The starting design is a nanobody modelled against the 30S ribosomal protein S30 of Uliginosibacterium. Its three binding loops, CDR1 to CDR3, lie across the target's beta strands, and CDR3 also reaches a helix.

Target sequence: MKLAIKKISGTPLDHAVIAHIERRAEFALARLKLHVQQVQVGLIDLNGPRGGIDKCCQVQVKLAGEPALVVAETSEDSYAAINRAFSVASHLAARRIERRSHRRHPEMREMLQVPAIVG

Starting design: QVQLQESGGGLVQPGGSLRLSCAASGFTLDNYIMSWVRQAPGEGREWVSYIVGIFGTTYYADSVKGRFTIARDNVKNTLYLLMDSLKSDDTAVYYCARARRAYSPPPDGIEIDVWGQGTQVTVSS

The two are predicted to dock like this:
Amino acid sequence: MKLAIKKISGTPLDHAVIAHIERRAEFALARLKLHVQQVQVGLIDLNGPRGGIDKCCQVQVKLAGEPALVVAETSEDSYAAINRAFSVASHLAARRIERRSHRRHPEMREMLQVPAIVG
Amino acid sequence: QVQLQESGGGLVQPGGSLRLSCAASGFTLDNYIMSWVRQAPGEGREWVSYIVGIFGTTYYADSVKGRFTIARDNVKNTLYLLMDSLKSDDTAVYYCARARRAYSPPPDGIEIDVWGQGTQVTVSS
């Protein structure tokens, strides 16, 4: 699994934040690594001046044979934005892979229901 | 302070072309997921295209794929929609939109926090 971290705006990229992203990416996507070709992560400070929710984490997951997944999450806190972005990305990637397998086995598709997303 | 202002709409014949523009102020376009959304009379809003700000990756609705191109000019801080081979079904008000949260692919989970006022595109012979 190839990980690329890209900072776009404002704040210096802290080594602790980089380490956190690397750990979250491995934790969230390791079980899917046979299907994940690349993960791109960006951190953006949306409202450099005073503002409430102003840290954005954008995650793009490139899957084999599928369109890429994109997740953008915002929070007042960088770590929270990162955590939620990877949690959602993992959930969506797993569902995308499951739908591909489900398409090969129609009976299983009918038995599956869309679970509530734990936010 | 934060604004999106569309222009470039108009009346065009089937098979014709238009370029829509969306001037952004108060923020930098390439930090955001930016989208074009359209609404035909009496219908709900339909996602047309978006561009992932920091990655430059583009996505298109199946109804416009191969005919429409989303692009941006970061120097002018302007988003574009280049529309070719226009059909009567493309008649709508076209909105420029900025997403705060997005789950790909649309329409699932795009949360728009800034809308433009819209520009009318009419495709009629």
């Amino acid at each position: 699994m190839k990980l690329a971290i890209k900072k776009i705006s404002g704040t210096p990229l802290d080594h602790a934040v980089i380490a956190h992203i690397e750990r979250r990416a491995e934790f969230a996507l390791a079980r899917l690594k046979l299907h994940v070709q690349q993960v791109q992560v960006g951190l953006i400070d949306l409202n450099g001046p005073r503002g409430g929710i102003d840290k954005c984490c954008q995650v793009q997951v490139k899957l084999a044979g599928e369109p890429a997944l994109v997740v953008a999450e915002t929070s007042e806190d960088s770590y929270a934005a990162i955590n939620r972005a990877f949690s959602v990305a993992s959930h969506l990637a797993a569902r995308r892979i499951e739908r591909r397998s489900h398409r090969r086995h129609p009976e299983m598709r009918e038995m599956l229901q869309v679970p509530a997303i734990v936010g | 302070q934060v604004q999106l202002q569309e222009s470039g709409g108009g009346l065009v014949q089937p098979g014709g072309s238009l370029r829509l523009s969306c001037a952004a102020s108060g923020f930098t376009l390439d930090n955001y997921i930016m989208s074009w959304v359209r609404q035909a009379p009496g219908e709900g809003r339909e996602w047309v295209s978006y561009i992932v700000g920091i990655f430059g990756t583009t996505y298109y609705a199946d109804s416009v794929k191969g005919r429409f191109t989303i692009a941006r000019d970061n120097v002018k801080n302007t988003l574009y929609l280049l529309m070719d081979s226009l059909k009567s079904d493309d008649t709508a008000v076209y909105y420029c939109a900025r997403a705060r949260r997005a789950y790909s692919p649309p329409p699932d989970g795009i949360e728009i926090d800034v809308w433009g006022q819209g520009t009318q595109v009419t495709v009629s012979s």

Numbering runs sequentially along each chain, without an antibody scheme, and residues are the binder's unless marked as the target's. Ile54 and Phe55 of CDR2 rest on the strands, while Ala102 and Ser104 of CDR3 pair backbone to backbone with target Ala72 and Val70. All structures and effects on binding here come from computation, not experiment. Each design is compared with the parent sequence, the best so far.

What does Val52Ile do to predicted binding? Nothing notable, so the parent sequence stays. Either side chain rests on target Val70. The pose shifts and Ser104 gains a backbone hydrogen bond to target Arg96, with no net benefit.

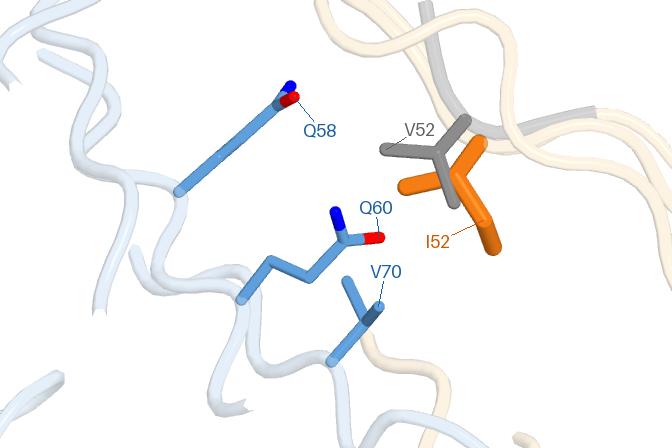
Val52Ile near target Gln58, Gln60 and Val70, with the old side chain gray, the new one orange and target residues blue. These views use one predicted model apiece and draw its polar contacts as dashes; the text counts only contacts that most of the models share.

Is Asn31Tyr+Ile54Ser+Arg100Trp an upgrade over the parent sequence? No, it is a predicted downgrade, and the binder cannot be placed reliably. Ile54 lies against target Ile8, Gly42, Ile44 and Gln58, a largely nonpolar patch that serine probably covers poorly. The bulky rings at 31 and 100 could also contribute.

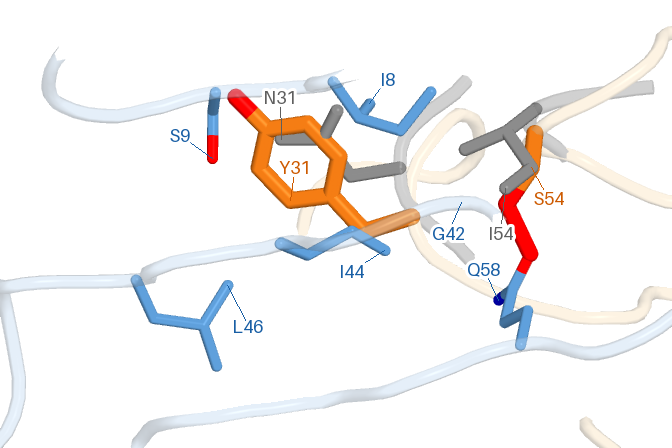
Ile54Ser and Asn31Tyr with target Ile8, Gly42, Ile44 and Gln58.

Could you tell me whether Arg101Asp+Ala102Gly+Tyr103Asp improves affinity? No, predicted affinity drops sharply, leaving no dependable pose. In the parent sequence, Arg101 forms a salt bridge with target Glu73 and Tyr103 hydrogen-bonds to it. Aspartates would likely repel that glutamate, while glycine may loosen the paired backbone.

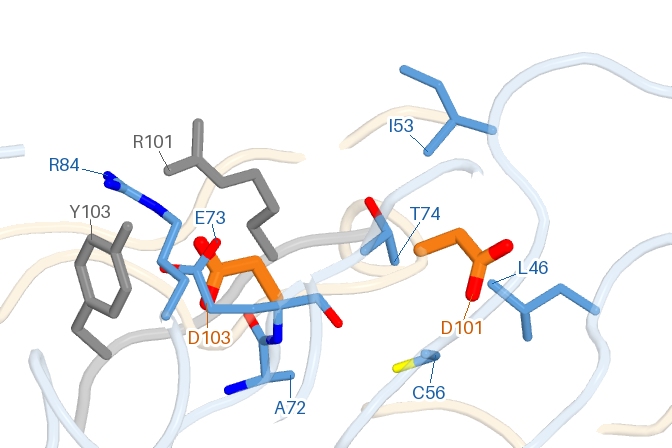
Tyr103Asp and Arg101Asp, laid onto the parent pose, near target Ala72, Glu73 and Arg84.

I'm curious: does Tyr32Arg leave the target bound more firmly? No, about as firmly in the model, and the edit is not kept. Arginine still leans on target Leu46, plausibly through its hydrocarbon stem, while Ile54 loses contact with target Gln58.

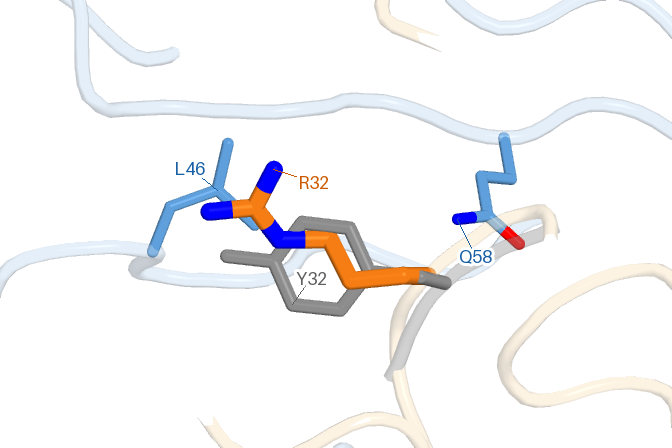
Tyr32Arg beside target Leu46 and Gln58.

Would Gly53His+Phe55His+Arg100Ser hurt the binder's grip? Yes, it is predicted to weaken binding greatly, and the pose becomes uncertain. Phe55 covers target Gln40, Val41, Gln58 and Gln60, whereas Gly53 and Arg100 only graze the target. A more polar ring at 55 and crowding at 53 are plausible causes that cannot be separated here.

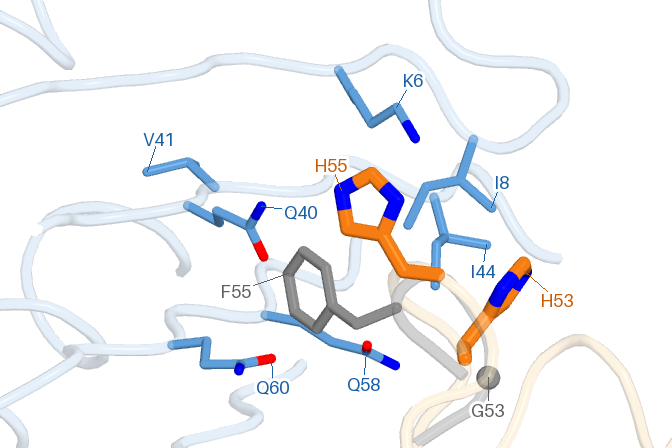
Phe55His and Gly53His among target Gln40, Val41, Gln58 and Gln60.

Would Ile33Tyr+Phe55Asn make the binder better? Probably not; it looks far worse, with no trustworthy placement. Asparagine lacks the broad face that Phe55 lays on the target's glutamines. Tyrosine may also be too large where Ile33 skims target Gln58, Val70 and Ala72.

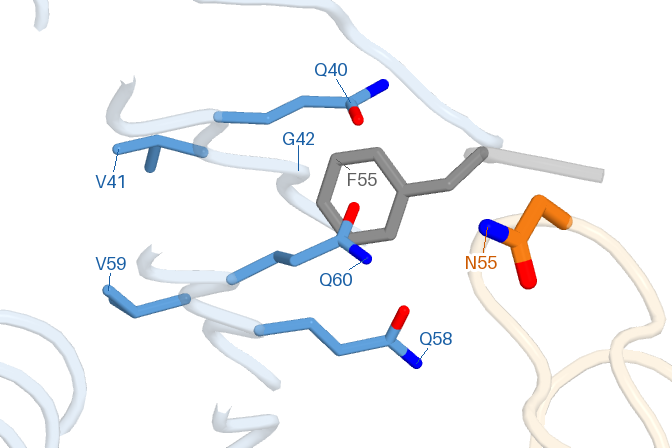
Phe55Asn with target Gln40, Val41, Gln58 and Gln60.

What does Val52Gly+Thr57Pro+Tyr103Asp do to binding? It greatly weakens predicted binding, and no clear pose emerges. The edits remove the side chains that touch target Val70, hydrogen-bond to target Gln60, and nestle against target Val71, Val88 and Leu92. That last, nonpolar patch should suit a charged aspartate poorly, though any of the edits may matter.

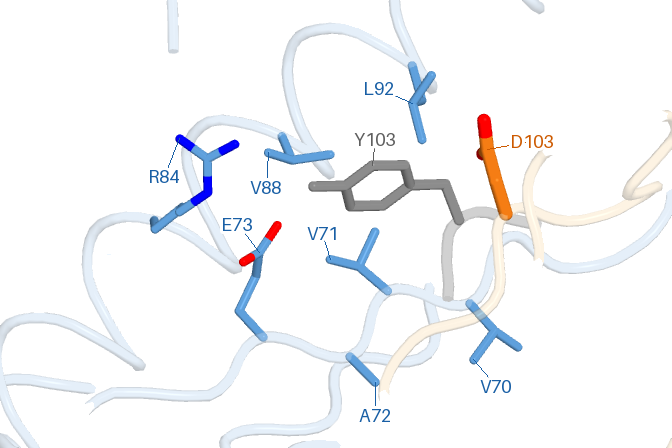
Tyr103Asp, laid onto the parent pose, near target Val71, Glu73, Val88 and Leu92.

Is Phe55Ile an upgrade for binding? No, it is a computed downgrade, with the pose in doubt. This design isolates position 55. Isoleucine is hydrophobic too, so the surface around target Gln40, Gln58 and Gln60 seems to need the ring's flat shape or reach.

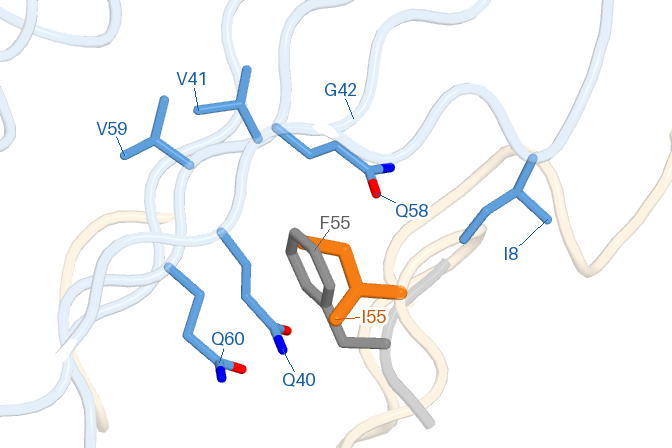
Phe55Ile among target Gln40, Val41, Gln58 and Gln60.

Can you say whether Tyr32Phe improves affinity? No, expected affinity is steady and the parent sequence stands. The pose shifts, but the ring still meets target Leu46, suggesting that the hydroxyl adds little.

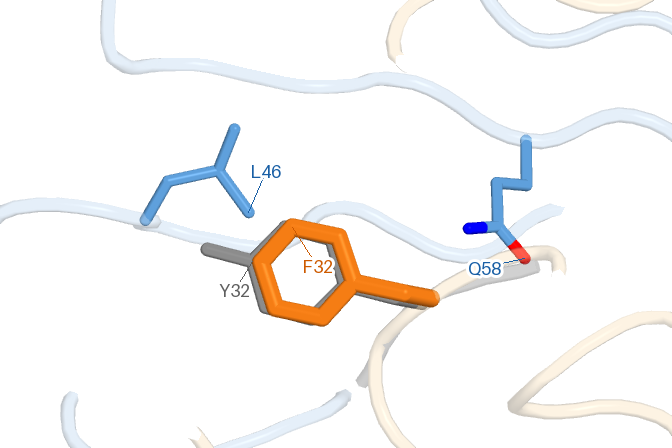
Tyr32Phe beside target Leu46 and Gln58.

Does Ser104Ala leave the target held more firmly? Yes, more firmly by prediction, and this design becomes the parent sequence. Alanine gives up serine's packing against target Leu69 and Val70 but keeps the backbone hydrogen bond to the latter. The pose shifts, and Pro105 meets target Arg96. The gain may come from that repositioning, or from removing a hydroxyl from nonpolar surroundings.

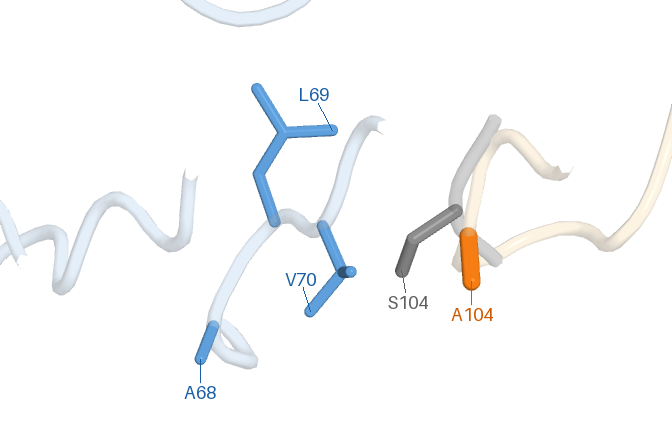
Ser104Ala next to target Ala68, Leu69 and Val70.

Would Arg101Val+Glu111Pro hurt the grip on the target? Yes, modelled binding weakens. Valine touches target Ala72 but cannot replace the salt bridge to target Glu73. As the pose moves, Phe55 reaches target Gly42, but Asn31 and Tyr103 lose hydrogen bonds and Tyr32 leaves target Leu46. Position 111 has no steady contact either way, yet proline could reshape the loop, so either edit may be responsible.

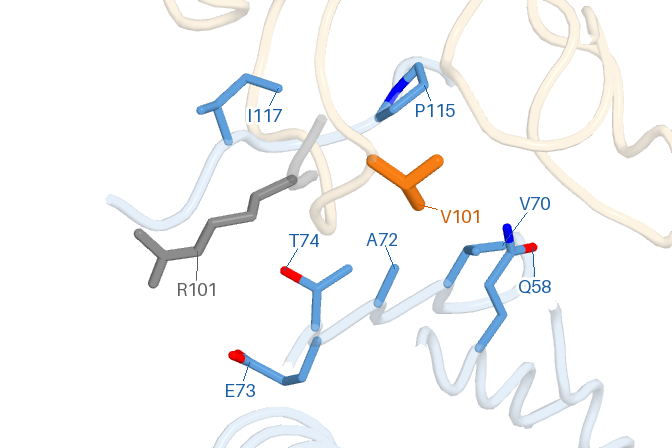
Arg101Val near target Ala72, Glu73 and Thr74.

Would Phe55Ile+Arg101Tyr make a better binder? Probably not; it looks far worse and has no reliable pose. Phe55Ile is already unfavorable alone, and replacing the arginine that pairs with target Glu73 with a bulky neutral ring may compound the damage.

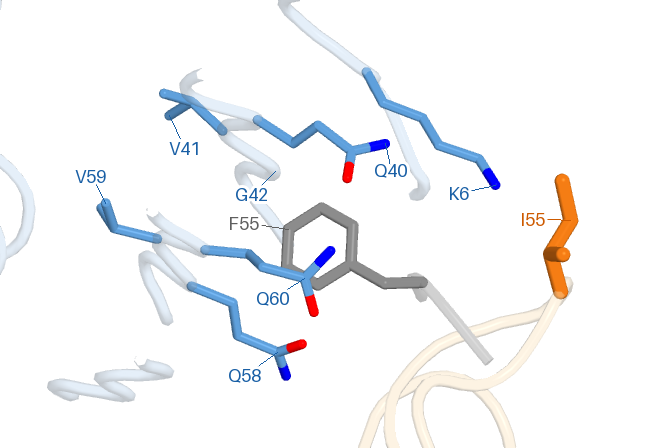
Phe55Ile, laid onto the parent pose, with target Gln40, Gln58 and Gln60.

What does Asn31Gly+Tyr103Met do to binding? It weakens it in the model. Glycine keeps the backbone hydrogen bond to target Gln58 but no longer touches target Ile44. Methionine retains only target Leu92, losing target Val71, Val88 and Glu73, and Ala102 loses its pairing with target Ala72. Tyrosine may therefore help brace the neighboring backbone.

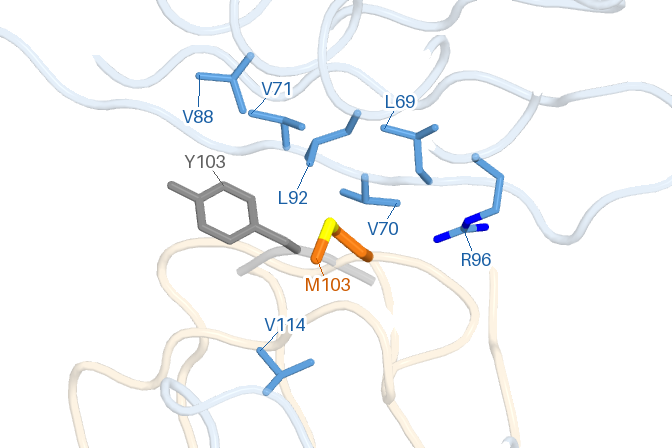
Tyr103Met among target Val71, Val88 and Leu92.

Is Thr57Asn+Arg101Ser+Tyr103Met an upgrade over the parent sequence? No, it is a large predicted downgrade, without a convincing pose. Both side chains that bond to target Glu73 are replaced, as is the threonine that bonds to target Gln60. Disturbing CDR2 and CDR3 together probably leaves too little support.

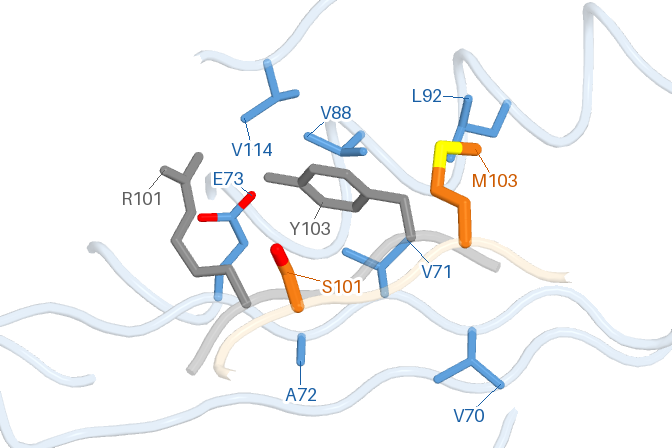
Tyr103Met and Arg101Ser, laid onto the parent pose, near target Glu73, Val88 and Leu92.

Could you tell me whether Tyr32Gly+Pro107Gly+Asp108Gly improves affinity? Yes, predicted affinity improves, and all three edits enter the parent sequence. Position 32 lets go of target Leu46, and Ile54 of target Ile8. In exchange, Arg98 hydrogen-bonds to the backbone of target Leu46, Asn31 bonds to target Lys7, and Ile33 settles against target Gln58. Gly107 and Gly108 merely brush target Val114 and its surroundings, so the glycines may act indirectly, by providing room or flexibility.

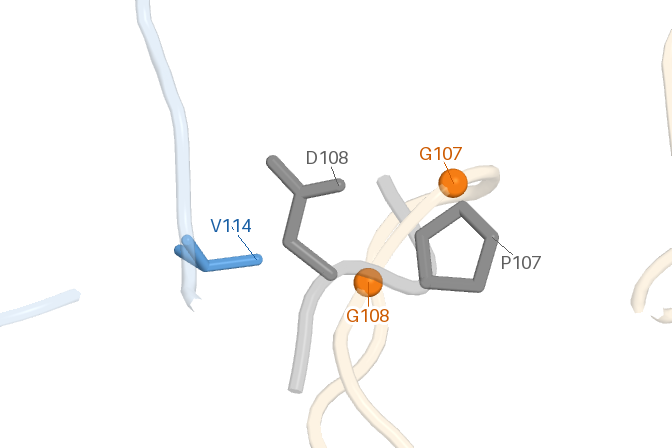
Asp108Gly and Pro107Gly near target Val114.

I wonder, does Ile33Val+Pro106Asp leave the target bound more firmly? Yes, more firmly in the model, and both edits are carried forward. Where Pro106 has no steady contact, aspartate forms salt bridges with Arg95 and Arg96 on the target's helix. This charge match is the likeliest cause, although it is not isolated. Val33 eases away from target Gln58 and Arg101 loses its salt bridge, while Pro105 and Trp115 gain contact with target Leu69 and Ile117, respectively.

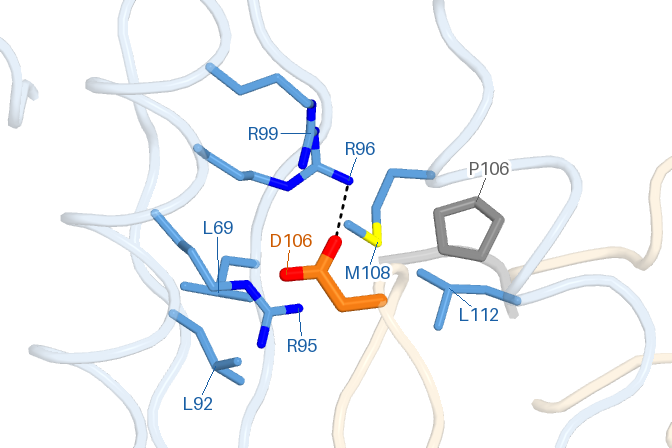
Pro106Asp, with the old binder laid onto the new pose, near target Arg95, Arg96 and Arg99.

Would Arg100Phe+Gly108Tyr hurt the binder's grip? Yes, it is expected to weaken binding. Position 100 still holds target Thr74, and position 108 still grazes target Pro115. Asp106 loses its salt bridge to target Arg95, while Arg101 regains one to target Glu73. These contacts do not clearly explain the decline.

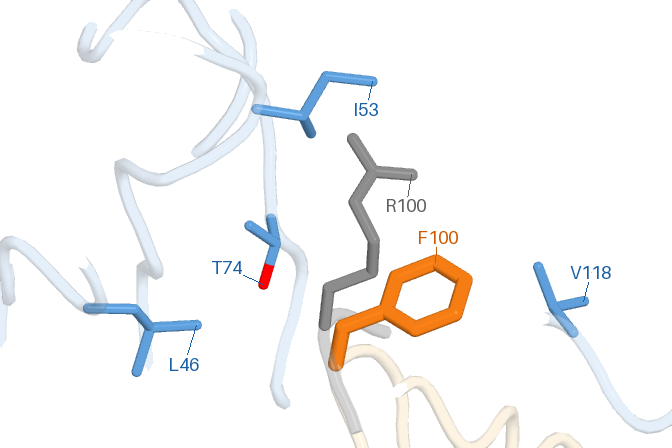
Arg100Phe among target Leu46, Ile53, Thr74 and Val118.

Would Gly53Pro make the binder better? Probably not; it looks unchanged and is not kept. A faint contact with target Gln58 disappears, Tyr103 packs less against target Glu73, and Asp106 loses its bridge to target Arg95. New backbone pairing between Arg100 and target Thr74 may compensate.

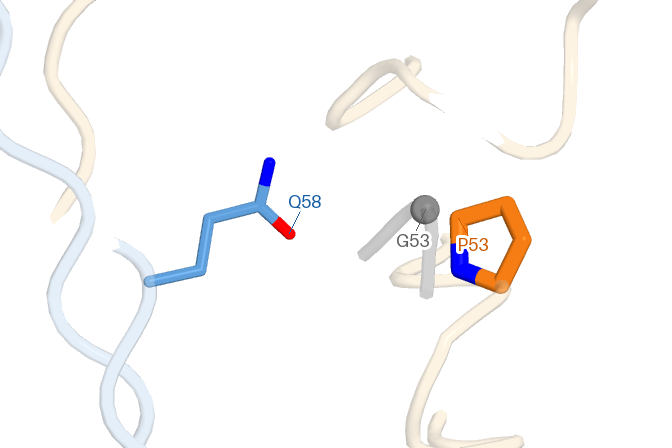
Gly53Pro beside target Gln58.

The best design overall carries Tyr32Gly+Ile33Val+Ser104Ala+Pro106Asp+Pro107Gly+Asp108Gly. It is predicted to bind far better than the starting design, with moderate confidence in the modelled interface.

Final sequence: QVQLQESGGGLVQPGGSLRLSCAASGFTLDNGVMSWVRQAPGEGREWVSYIVGIFGTTYYADSVKGRFTIARDNVKNTLYLLMDSLKSDDTAVYYCARARRAYAPDGGGIEIDVWGQGTQVTVSS

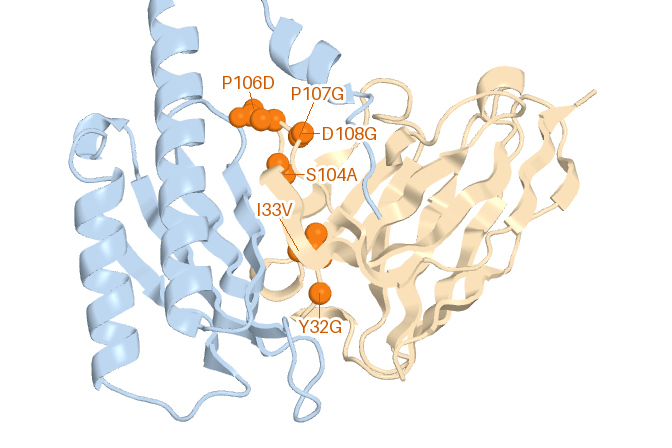
The final complex, with the target pale blue, the binder pale orange and side chains that differ from the start as orange spheres.

The predictions favor a binder with two anchors on this target. In CDR2, they favor phenylalanine at 55 over the target's glutamines and, less certainly, a hydrophobic side chain at 54 against target Ile44. In CDR3, they favor backbone pairing from 102 and 104, with alanine preferred to serine at 104, and a tyrosine at 103 that covers a nonpolar patch while bonding to target Glu73. Combined edits also support arginine at 101, aspartate at 106 facing the target's arginines, and glycines at 32, 107 and 108.

Position 32 tolerates varied side chains, 52 accepts valine or isoleucine, and 53 accepts glycine or proline. The predictions argue against replacing the rings at 55 and 103, placing acids near target Glu73, and adding aromatic bulk at 100 and 108 together.